# Side-chain swaps in an antibody Fv against a Medicago U-box domain

A lone tryptophan stood out in the binding site, set in a helix and flanked by two loops. It belonged to the target, the U-box domain of U-box domain-containing protein 1 from Medicago truncatula. All structures and binding outcomes here were predicted by computer, and none was measured.

Target sequence: NIPDEFRCPISLDLMRDPVIVSSGHTYDRISIAEWINSGHHTCPKSGQRLIHTALIPNYALKSLVHQWCYENNVK

Starting Fv: VH: QVQLVQSGAEVKKPGASVKVSCKASGYSFNLFNYEWVRQAPRQGLEWMGEIKRNSDDTRLNQKFKDRVTMTRDTSTSTVYMELSSLRSEDTAVYYCARASKIVGADYWGQGTLVTVSS VL: DIVMTQTPLSLSVTPGQPASISCRSSQSLLDSDGDSRLYWYLHKPGQPPQLLIYEVSIRYSGVPDRFSGSGSGTDFTLKISRVEAEDVGVYYCMQNTQSPGTFGGGTKVEIK

Co-folded model of the target and the binder:
Amino acid sequence: NIPDEFRCPISLDLMRDPVIVSSGHTYDRISIAEWINSGHHTCPKSGQRLIHTALIPNYALKSLVHQWCYENNVK
Amino acid sequence: QVQLVQSGAEVKKPGASVKVSCKASGYSFNLFNYEWVRQAPRQGLEWMGEIKRNSDDTRLNQKFKDRVTMTRDTSTSTVYMELSSLRSEDTAVYYCARASKIVGADYWGQGTLVTVSS
Amino acid sequence: DIVMTQTPLSLSVTPGQPASISCRSSQSLLDSDGDSRLYWYLHKPGQPPQLLIYEVSIRYSGVPDRFSGSGSGTDFTLKISRVEAEDVGVYYCMQNTQSPGTFGGGTKVEIK
């Protein structure tokens, strides 16, 4: 039901707050922040070491997810 | 620091039930699935099921479908696995683990020995 | 249920020598995205299992680079380039592409 491109690679749940990490992959903020908080400094999808832990909002994807939620009556 | 602490060892008779607890600390409890895996003496690991993040939904190994219940208590950051109608072959060490979909079970509890004997 | 078959059942390895463990699944583990939920765990005596490799080949944080995973479809391998004393234990492959999740039978690794 949820398009794969809108699902967080860590949880496979809908990304409410998509953020880009230094490897170029996008995750839901709460999931990747918890990964980092658990002591991990790698990209979960690729295994690459993250050169920094900044989480950059992916506004384009956030808009697409918001539009999909509206069209499908998802909160 | 991520930690999962399980309840202590139990000795049960055939036909009884056991409920094992797994208390989480050091992280956001609701962001993870929780899996249960057991190991009988001199045997390998066996997946029993999982309870999904942010819900009471479970995926259960059909081998145990009528006998296993998995629940969570968010207020105490604790997951539970209850196995009923115990048989001698249910003697095993039972492990809980937190899991995410891509990474799998990365943190495990210390294990709980359940012995079923007459 | 997907059956996971590991070989060998046990290995006795001289320290510093390589080790290789095979894991075969009864069905392809390749999902629609081209990924496989194939994991390797090490179970040391007196400890809970520990995650080594996820997604076939990605090392979990803190796992030494002497461990590597490879494979695709139904055929997967864990290699240890130089076995050390701390590597002793039982290694399990595990798939979670389909419910129920299933483990291989395990491979016991010992030092000669």
């Amino acid at each position: 039901n949820i398009p794969d491109e809108f699902r967080c690679p860590i949880s496979l749940d809908l990304m409410r707050d998509p953020v880009i990490v230094s490897s170029g992959h996008t995750y839901d903020r709460i999931s990747i922040a918890e990964w980092i908080n658990s002591g991990h400094h790698t990209c979960p999808k690729s295994g690459q070491r993250l050169i920094h832990t900044a989480l950059i909002p992916n506004y384009a994807l956030k808009s697409l997810v918001h539009q999909w939620c509206y069209e499908n009556n998802v909160k | 620091q991520v930690q999962l602490v399980q309840s202590g060892a139990e000795v049960k008779k055939p036909g009884a039930s056991v409920k094992v607890s797994c208390k989480a600390s050091g992280y956001s409890f609701n962001l993870f699935n929780y899996e249960w895996v057991r190991q009988a003496p001199r045997q390998g690991l066996e997946w029993m099921g999982e309870i999904k993040r942010n819900s009471d939904d479970t995926r259960l190994n059909q081998k145990f479908k009528d006998r296993v219940t998995m629940t969570r208590d968010t207020s105490t950051s604790t997951v539970y696995m209850e196995l009923s109608s115990l048989r001698s072959e249910d003697t095993a060490v039972y492990y809980c683990a937190r899991a995410s979909k891509i990474v799998g079970a990365d943190y495990w509890g210390q294990g709980t020995l359940v012995t079923v004997s007459s | 249920d997907i059956v996971m078959t590991q070989t060998p059942l046990s290995l006795s390895v001289t320290p510093g020598q390589p080790a290789s463990i095979s894991c075969r699944s009864s069905q392809s583990l390749l999902d629609s995205d081209g990924d496989s939920r194939l994991y390797w765990y090490l179970h040391k005596p007196g400890q809970p299992p520990q995650l080594l490799i996820y997604e076939v080949s990605i090392r979990y944080s803190g796992v030494p680079d002497r461990f590597s995973g490879s494979g695709s479809g139904t055929d997967f391998t864990l290699k240890i380039s130089r076995v050390e004393a701390e590597d002793v234990g039982v290694y399990y492959c595990m798939q979670n592409t389909q419910s129920p999740g299933t483990f291989g039978g395990g491979t016991k690794v010992e030092i000669k």

Numbering is sequential along each chain. Binder residues are marked VH or VL, and unmarked residues are the target's.

In the starting model, the first baseline, VH Val103 and VL Tyr60 lay against that tryptophan, Trp35. CDR-H3 hydrogen-bonded backbone to backbone with Ile10, CDR-H1 met Glu34, and CDR-L2 met His40. Salt bridges joined VH Arg53 to Asp13 and VL Asp35 to Lys45.

## VH R53H and VH S100N

With R53H and S100N, the Fv was predicted to bind about as before. In CDR-H2, histidine traded arginine's salt bridge to Asp13 for a hydrogen bond and lost the bond to Ser11. In CDR-H3, asparagine made fuller contact with Ile10, perhaps compensating. Neither swap was kept.

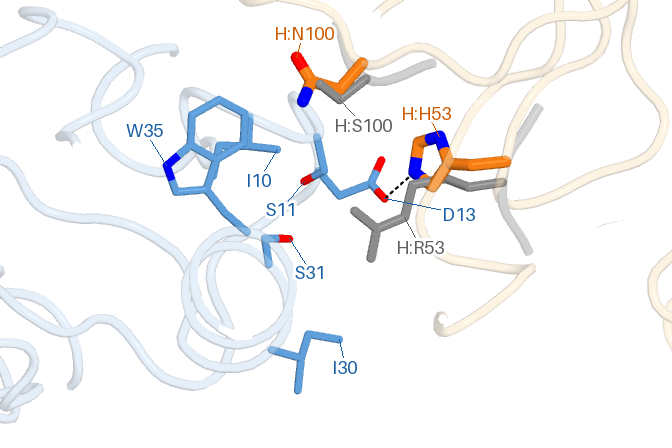
VH R53H and S100N near Ile10, Ser11 and Asp13, with old side chains gray, new ones orange and target residues blue. Here and below, any dashes link polar atoms that lie close in one sampled model; some don't hold up in repeat predictions, and the text doesn't count them.

## VH I102Q and VL Y54F

Grafting I102Q and Y54F onto the baseline greatly loosened its predicted grip. VH Ile102 had nestled against Pro9 and Lys45, and framework residue VL Tyr54 had hydrogen-bonded to the Pro44 backbone. The variant could not be placed reliably. A polar amide in a nonpolar contact, the missing hydroxyl, or both may have been responsible.

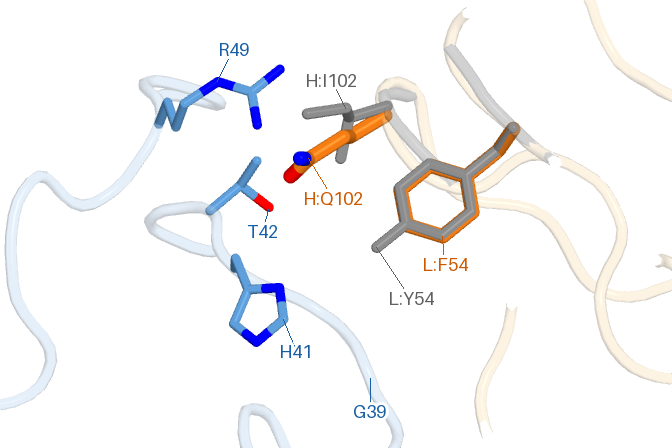
VH I102Q and VL Y54F, with the old binder laid onto the new pose, near Gly39, His41, Thr42 and Arg49.

## VH S100N and VL D33K

S100N with D33K left computed binding much as it was. VH Asn100 again met Ile10, and lysine in CDR-L1 rested against Asp4, replacing a like-charge pairing. Contacts with Ser11 and Ser38 were lost elsewhere, possibly cancelling any benefit. The baseline stood.

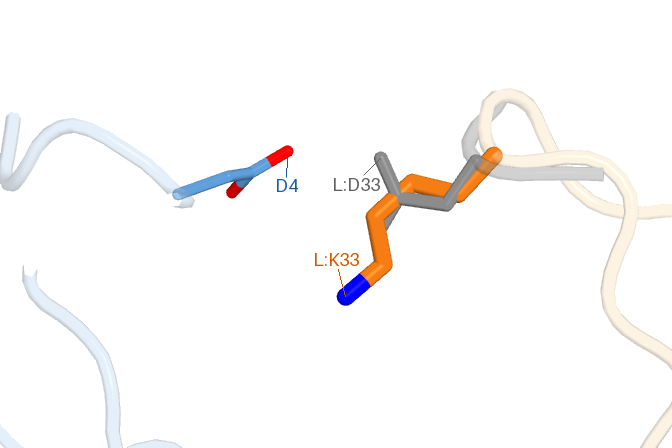
VL D33K beside Asp4.

## VH R53T and VL Y60H

With R53T and Y60H, the modelled complex seemed far more loosely bound. No dependable pose emerged to explain why. Threonine could not reproduce arginine's salt bridge to Asp13, and histidine offered Trp35 and His40 a smaller, more polar ring than tyrosine had, so either swap could have contributed.

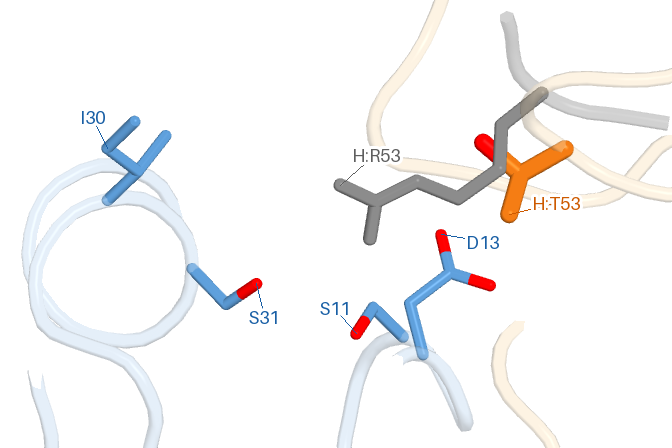
VH R53T with Ser11, Asp13, Ile30 and Ser31.

## VH R53H and VL S61T

R53H with S61T was a slight gain for predicted binding and became the baseline. VH His53 hydrogen-bonded to Asp13, giving up the salt bridge and the Ser11 contacts. In CDR-L2, threonine kept serine's hydrogen bond and contact with His40. Its extra methyl may have improved the fit, though no new contact showed this.

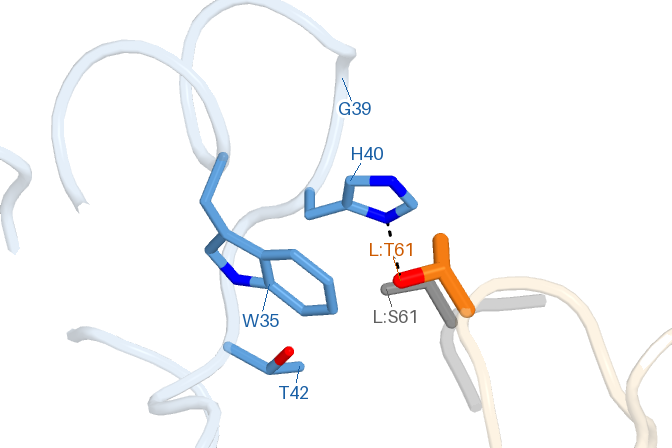
VL S61T with Trp35, Gly39, His40 and Thr42.

## VL T61S and VL S99L

T61S and S99L made the Fv bind worse in the prediction. Serine still touched and hydrogen-bonded to His40, and VL position 99, in CDR-L3, had no lasting target contact as either residue. The result fitted a preference for VL Thr61, but the contacts did not explain it.

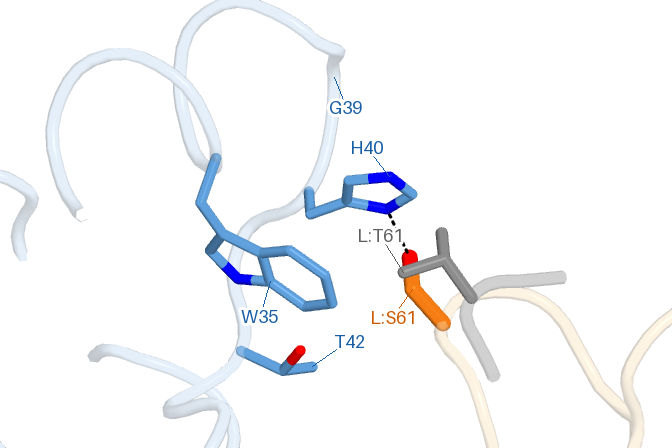
VL T61S with Trp35, Gly39, His40 and Thr42.

## VH S100N and VH I102L

Adding S100N and I102L improved the baseline's predicted grip, and both were carried forward. Asparagine maintained contact with Ile10. Leucine covered Pro9, Ile10, Pro44 and Lys45 as isoleucine had, and restored a backbone hydrogen bond to Ile10 that the baseline lacked. VL Glu55 gained a salt bridge to Lys45. Moving the side-chain branch away from the backbone may have let CDR-H3 settle, although leucine was never tested alone.

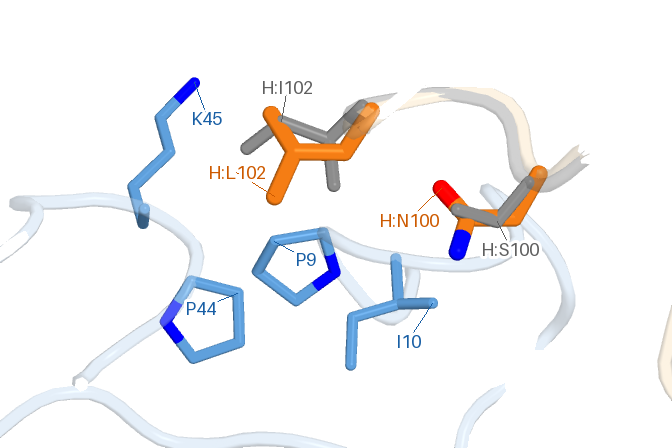
VH I102L and S100N with Pro9, Ile10, Pro44 and Lys45.

## VH L31Y and VL Y60I

L31Y with Y60I slightly weakened computed binding. In CDR-H1, tyrosine kept leucine's contact with Ile30 but lost Glu34. VL Ile60 still touched Trp35 and His40, but could not hydrogen-bond to the histidine. These losses may have outweighed new contacts between VH Ser28 and Glu34.

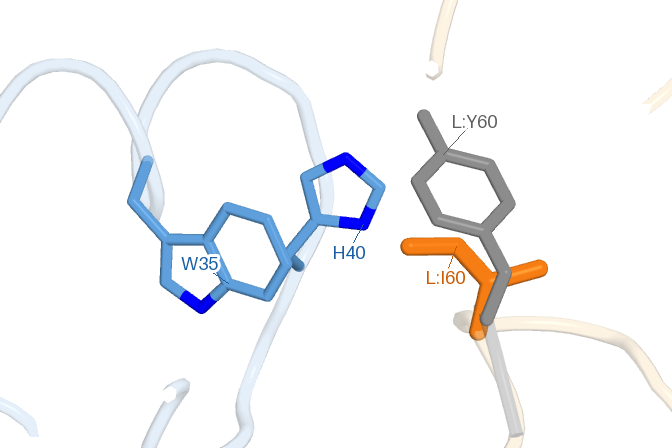
VL Y60I beside Trp35 and His40.

## VH S28T and VH D57T

With S28T and D57T, the modelled complex seemed about as tightly bound, and the baseline stayed. VH Thr28 preserved serine's hydroxyl and the hydrogen bond to Glu34, while VH position 57 in CDR-H2 remained out of steady contact. Elsewhere, VL gained contacts with Asp4 and Lys45, but VL Glu55 lost its salt bridge.

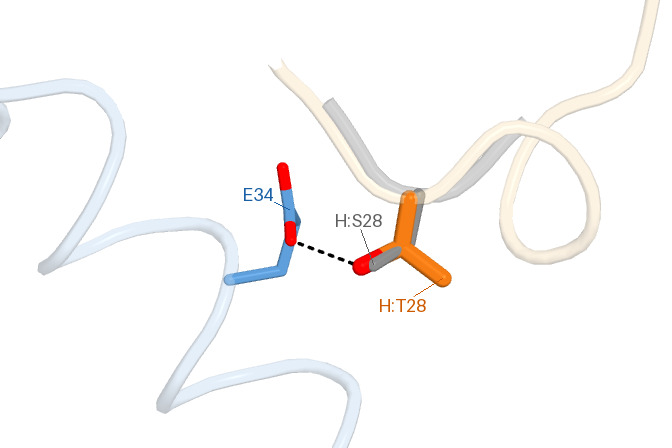
VH S28T beside Glu34.

## VH H53K and VL R37L

H53K with R37L was a loss for predicted binding. Lysine formed a salt bridge to Asp13 in place of a hydrogen bond, and leucine removed a CDR-L1 positive charge near Lys45. Both looked electrostatically helpful, but VH Lys101 lost its backbone bond to Ile10 and its Ser11 contact, which may have mattered more.

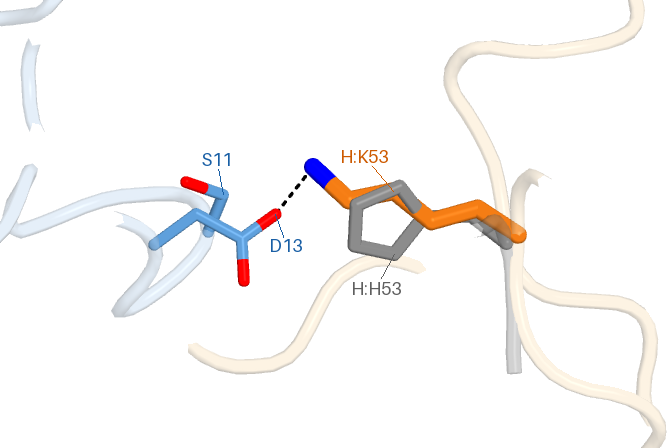
VH H53K with Ser11 and Asp13.

## VH K101S and VL I58N

The variant carrying K101S and I58N was predicted to bind slightly worse. In CDR-H3, serine kept the Ile10 backbone bond and the Leu12 contact but no longer reached Ser11. In CDR-L2, asparagine exchanged contact with Ser46 for a hydrogen bond to the Lys45 backbone. VH Ser28 also lost its bond to Glu34 while CDR-H2 gained contacts, leaving no single clear cause.

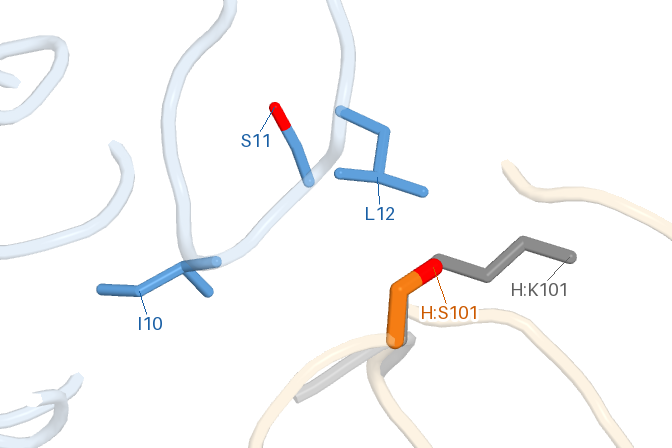
VH K101S with Ile10, Ser11 and Leu12.

## VH R98E and VL E55S

Grafting R98E and E55S onto the baseline left its predicted grip about the same, and neither was kept. VH Arg98 had only grazed Glu34 and Ser38, and VL Glu55 had paired with Lys45. Neither replacement held a target contact. That salt bridge may have been dispensable, or offset by new contacts such as a hydrogen bond from VH Tyr107 to His40.

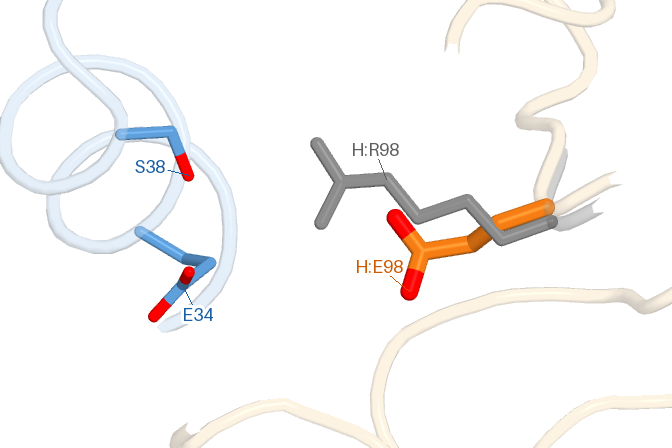
VH R98E with Glu34 and Ser38.

## VH N54K and VL T61L

The computed effect of N54K with T61L was to weaken binding. Lysine turned a marginal CDR-H2 contact with Asp13 into a salt bridge. Leucine stayed against His40 but lacked threonine's hydrogen bond, while VL Tyr60 came off Trp35 and VL Glu55 lost its salt bridge. The larger side chain may have unsettled CDR-L2.

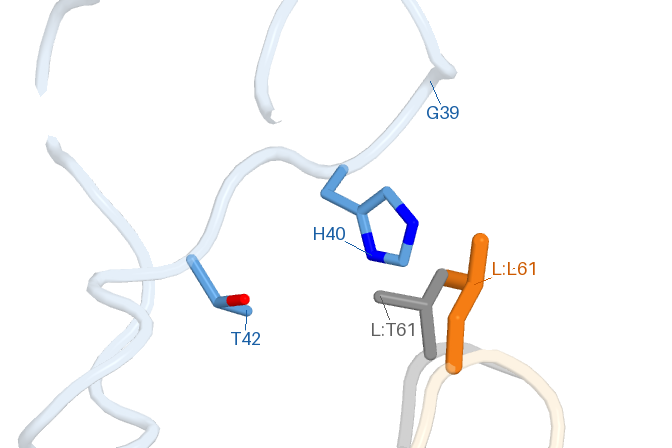
VL T61L with Gly39, His40 and Thr42.

## VH Y27K and VL R37V

With Y27K and R37V, the modelled complex seemed more loosely bound. VH position 27 only brushed Glu34 before and after. Valine removed the like charge near Lys45, yet VL Thr61 lost its close fit with His40, and VH Lys101 lost Ser11. Both variants replacing VL Arg37 had fared worse, hinting at a supporting role, though each carried another swap.

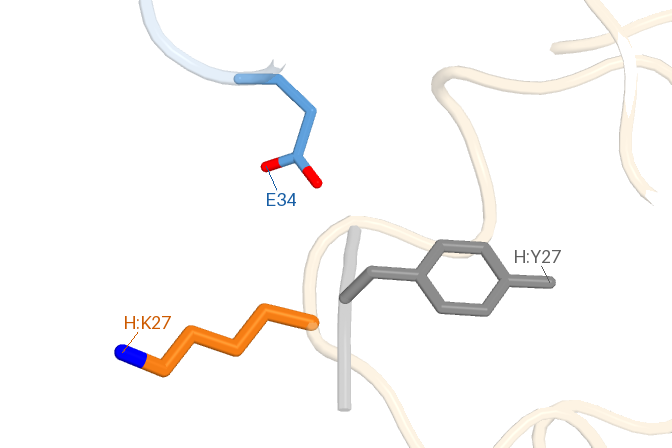
VH Y27K beside Glu34.

## VH N54R and VH K101S

N54R with K101S was roughly binding-neutral in the prediction and was not kept. Arginine formed a salt bridge with Asp13, which asparagine had hardly reached. Serine again held Ile10 and Leu12 and let go of Ser11. Another charge at Asp13 apparently offered little net benefit in this pairing.

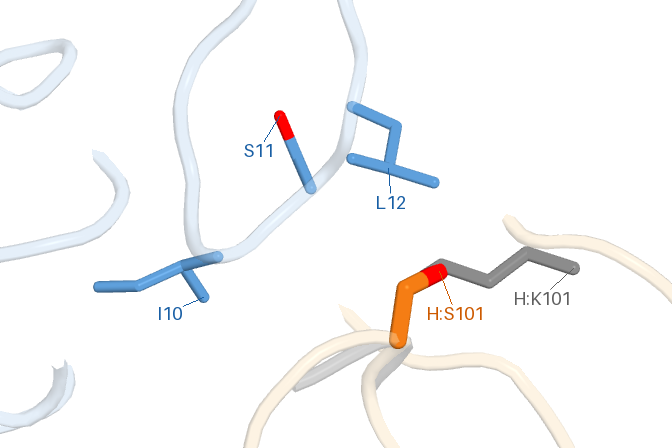
VH K101S with Ile10, Ser11 and Leu12.

## VH S28T and VL D33K

S28T and D33K made the Fv bind better in the prediction, giving a new baseline. Threonine kept the hydrogen bond to Glu34, and lysine lay against Asp4 where two acids had faced each other. Relief of that repulsion was a plausible cause. However, each swap had earlier appeared in a neutral pair, so the benefit seemed to depend on context.

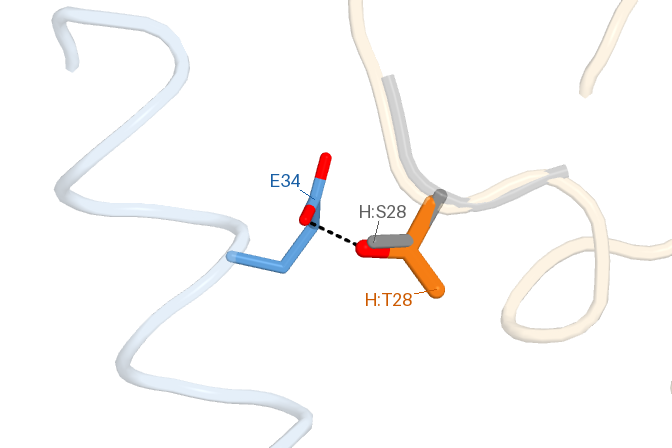
VH S28T beside Glu34.

## VH H53R and VH K101S

Grafting H53R and K101S onto the baseline slightly improved its predicted grip, and both were kept. Arginine regained the Asp13 salt bridge and the Ser11 contact, and added a hydrogen bond to Ser31. Serine retained the Ile10 backbone bond and Leu12 contact. Its loss of Ser11 may have been covered by the arginine.

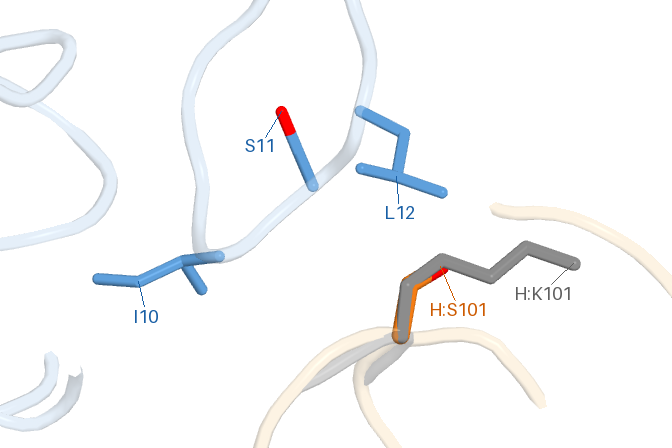
VH K101S with Ile10, Ser11 and Leu12.

## The design with VH S28T, S100N, K101S, I102L and VL D33K, S61T

This last variant was the best overall, with a confidently modelled interface and far better predicted binding than the starting Fv. VH position 53 had returned to its original arginine.

Final Fv: VH: QVQLVQSGAEVKKPGASVKVSCKASGYTFNLFNYEWVRQAPRQGLEWMGEIKRNSDDTRLNQKFKDRVTMTRDTSTSTVYMELSSLRSEDTAVYYCARANSLVGADYWGQGTLVTVSS VL: DIVMTQTPLSLSVTPGQPASISCRSSQSLLDSKGDSRLYWYLHKPGQPPQLLIYEVSIRYTGVPDRFSGSGSGTDFTLKISRVEAEDVGVYYCMQNTQSPGTFGGGTKVEIK

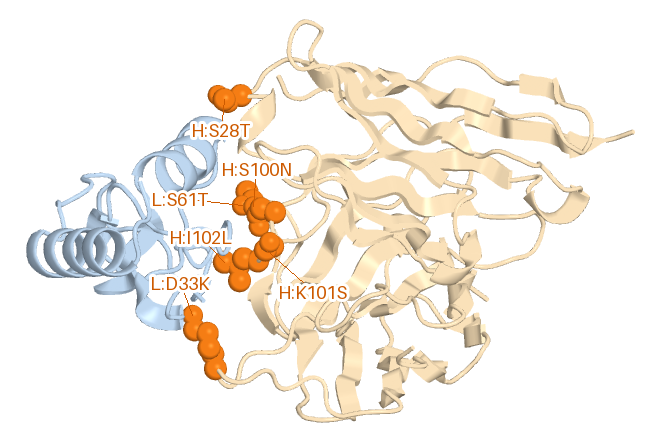
The whole final complex, with the target pale blue, the binder pale orange and side chains that differ from the start as orange spheres.

## What this target wants from a binder

Because swaps came in pairs, preferences at single positions remained inferences. At the centre, the predictions favored a CDR-H3 bonded to the Ile10 backbone through VH positions 101 and 102. The former accepted lysine or serine. The latter suited a nonpolar side chain against Pro9 and Pro44, with leucine beside VH Asn100 doing best. Around Trp35 and His40, the favored set was nonpolar VH Val103, aromatic VL Tyr60 and small, hydrogen-bonding VL Thr61.

At the rim, the predictions favored a hydroxyl at VH 28 for Glu34, arginine or histidine at VH 53 for Asp13, and lysine at VL 33 for Asp4. The best design also retained VH Leu31 against Ile30, VL Tyr54 bonded to Pro44, and VL Asp35 paired with Lys45.

The pairs to avoid most were glutamine at VH 102 with loss of the VL Tyr54 hydroxyl, and threonine at VH 53 with histidine at VL 60. Replacing VL Thr61 or VL Arg37 also accompanied weaker predicted binding. New salt bridges to Asp13 did not rescue variants that lost a hydrogen bond to Ile10 or His40.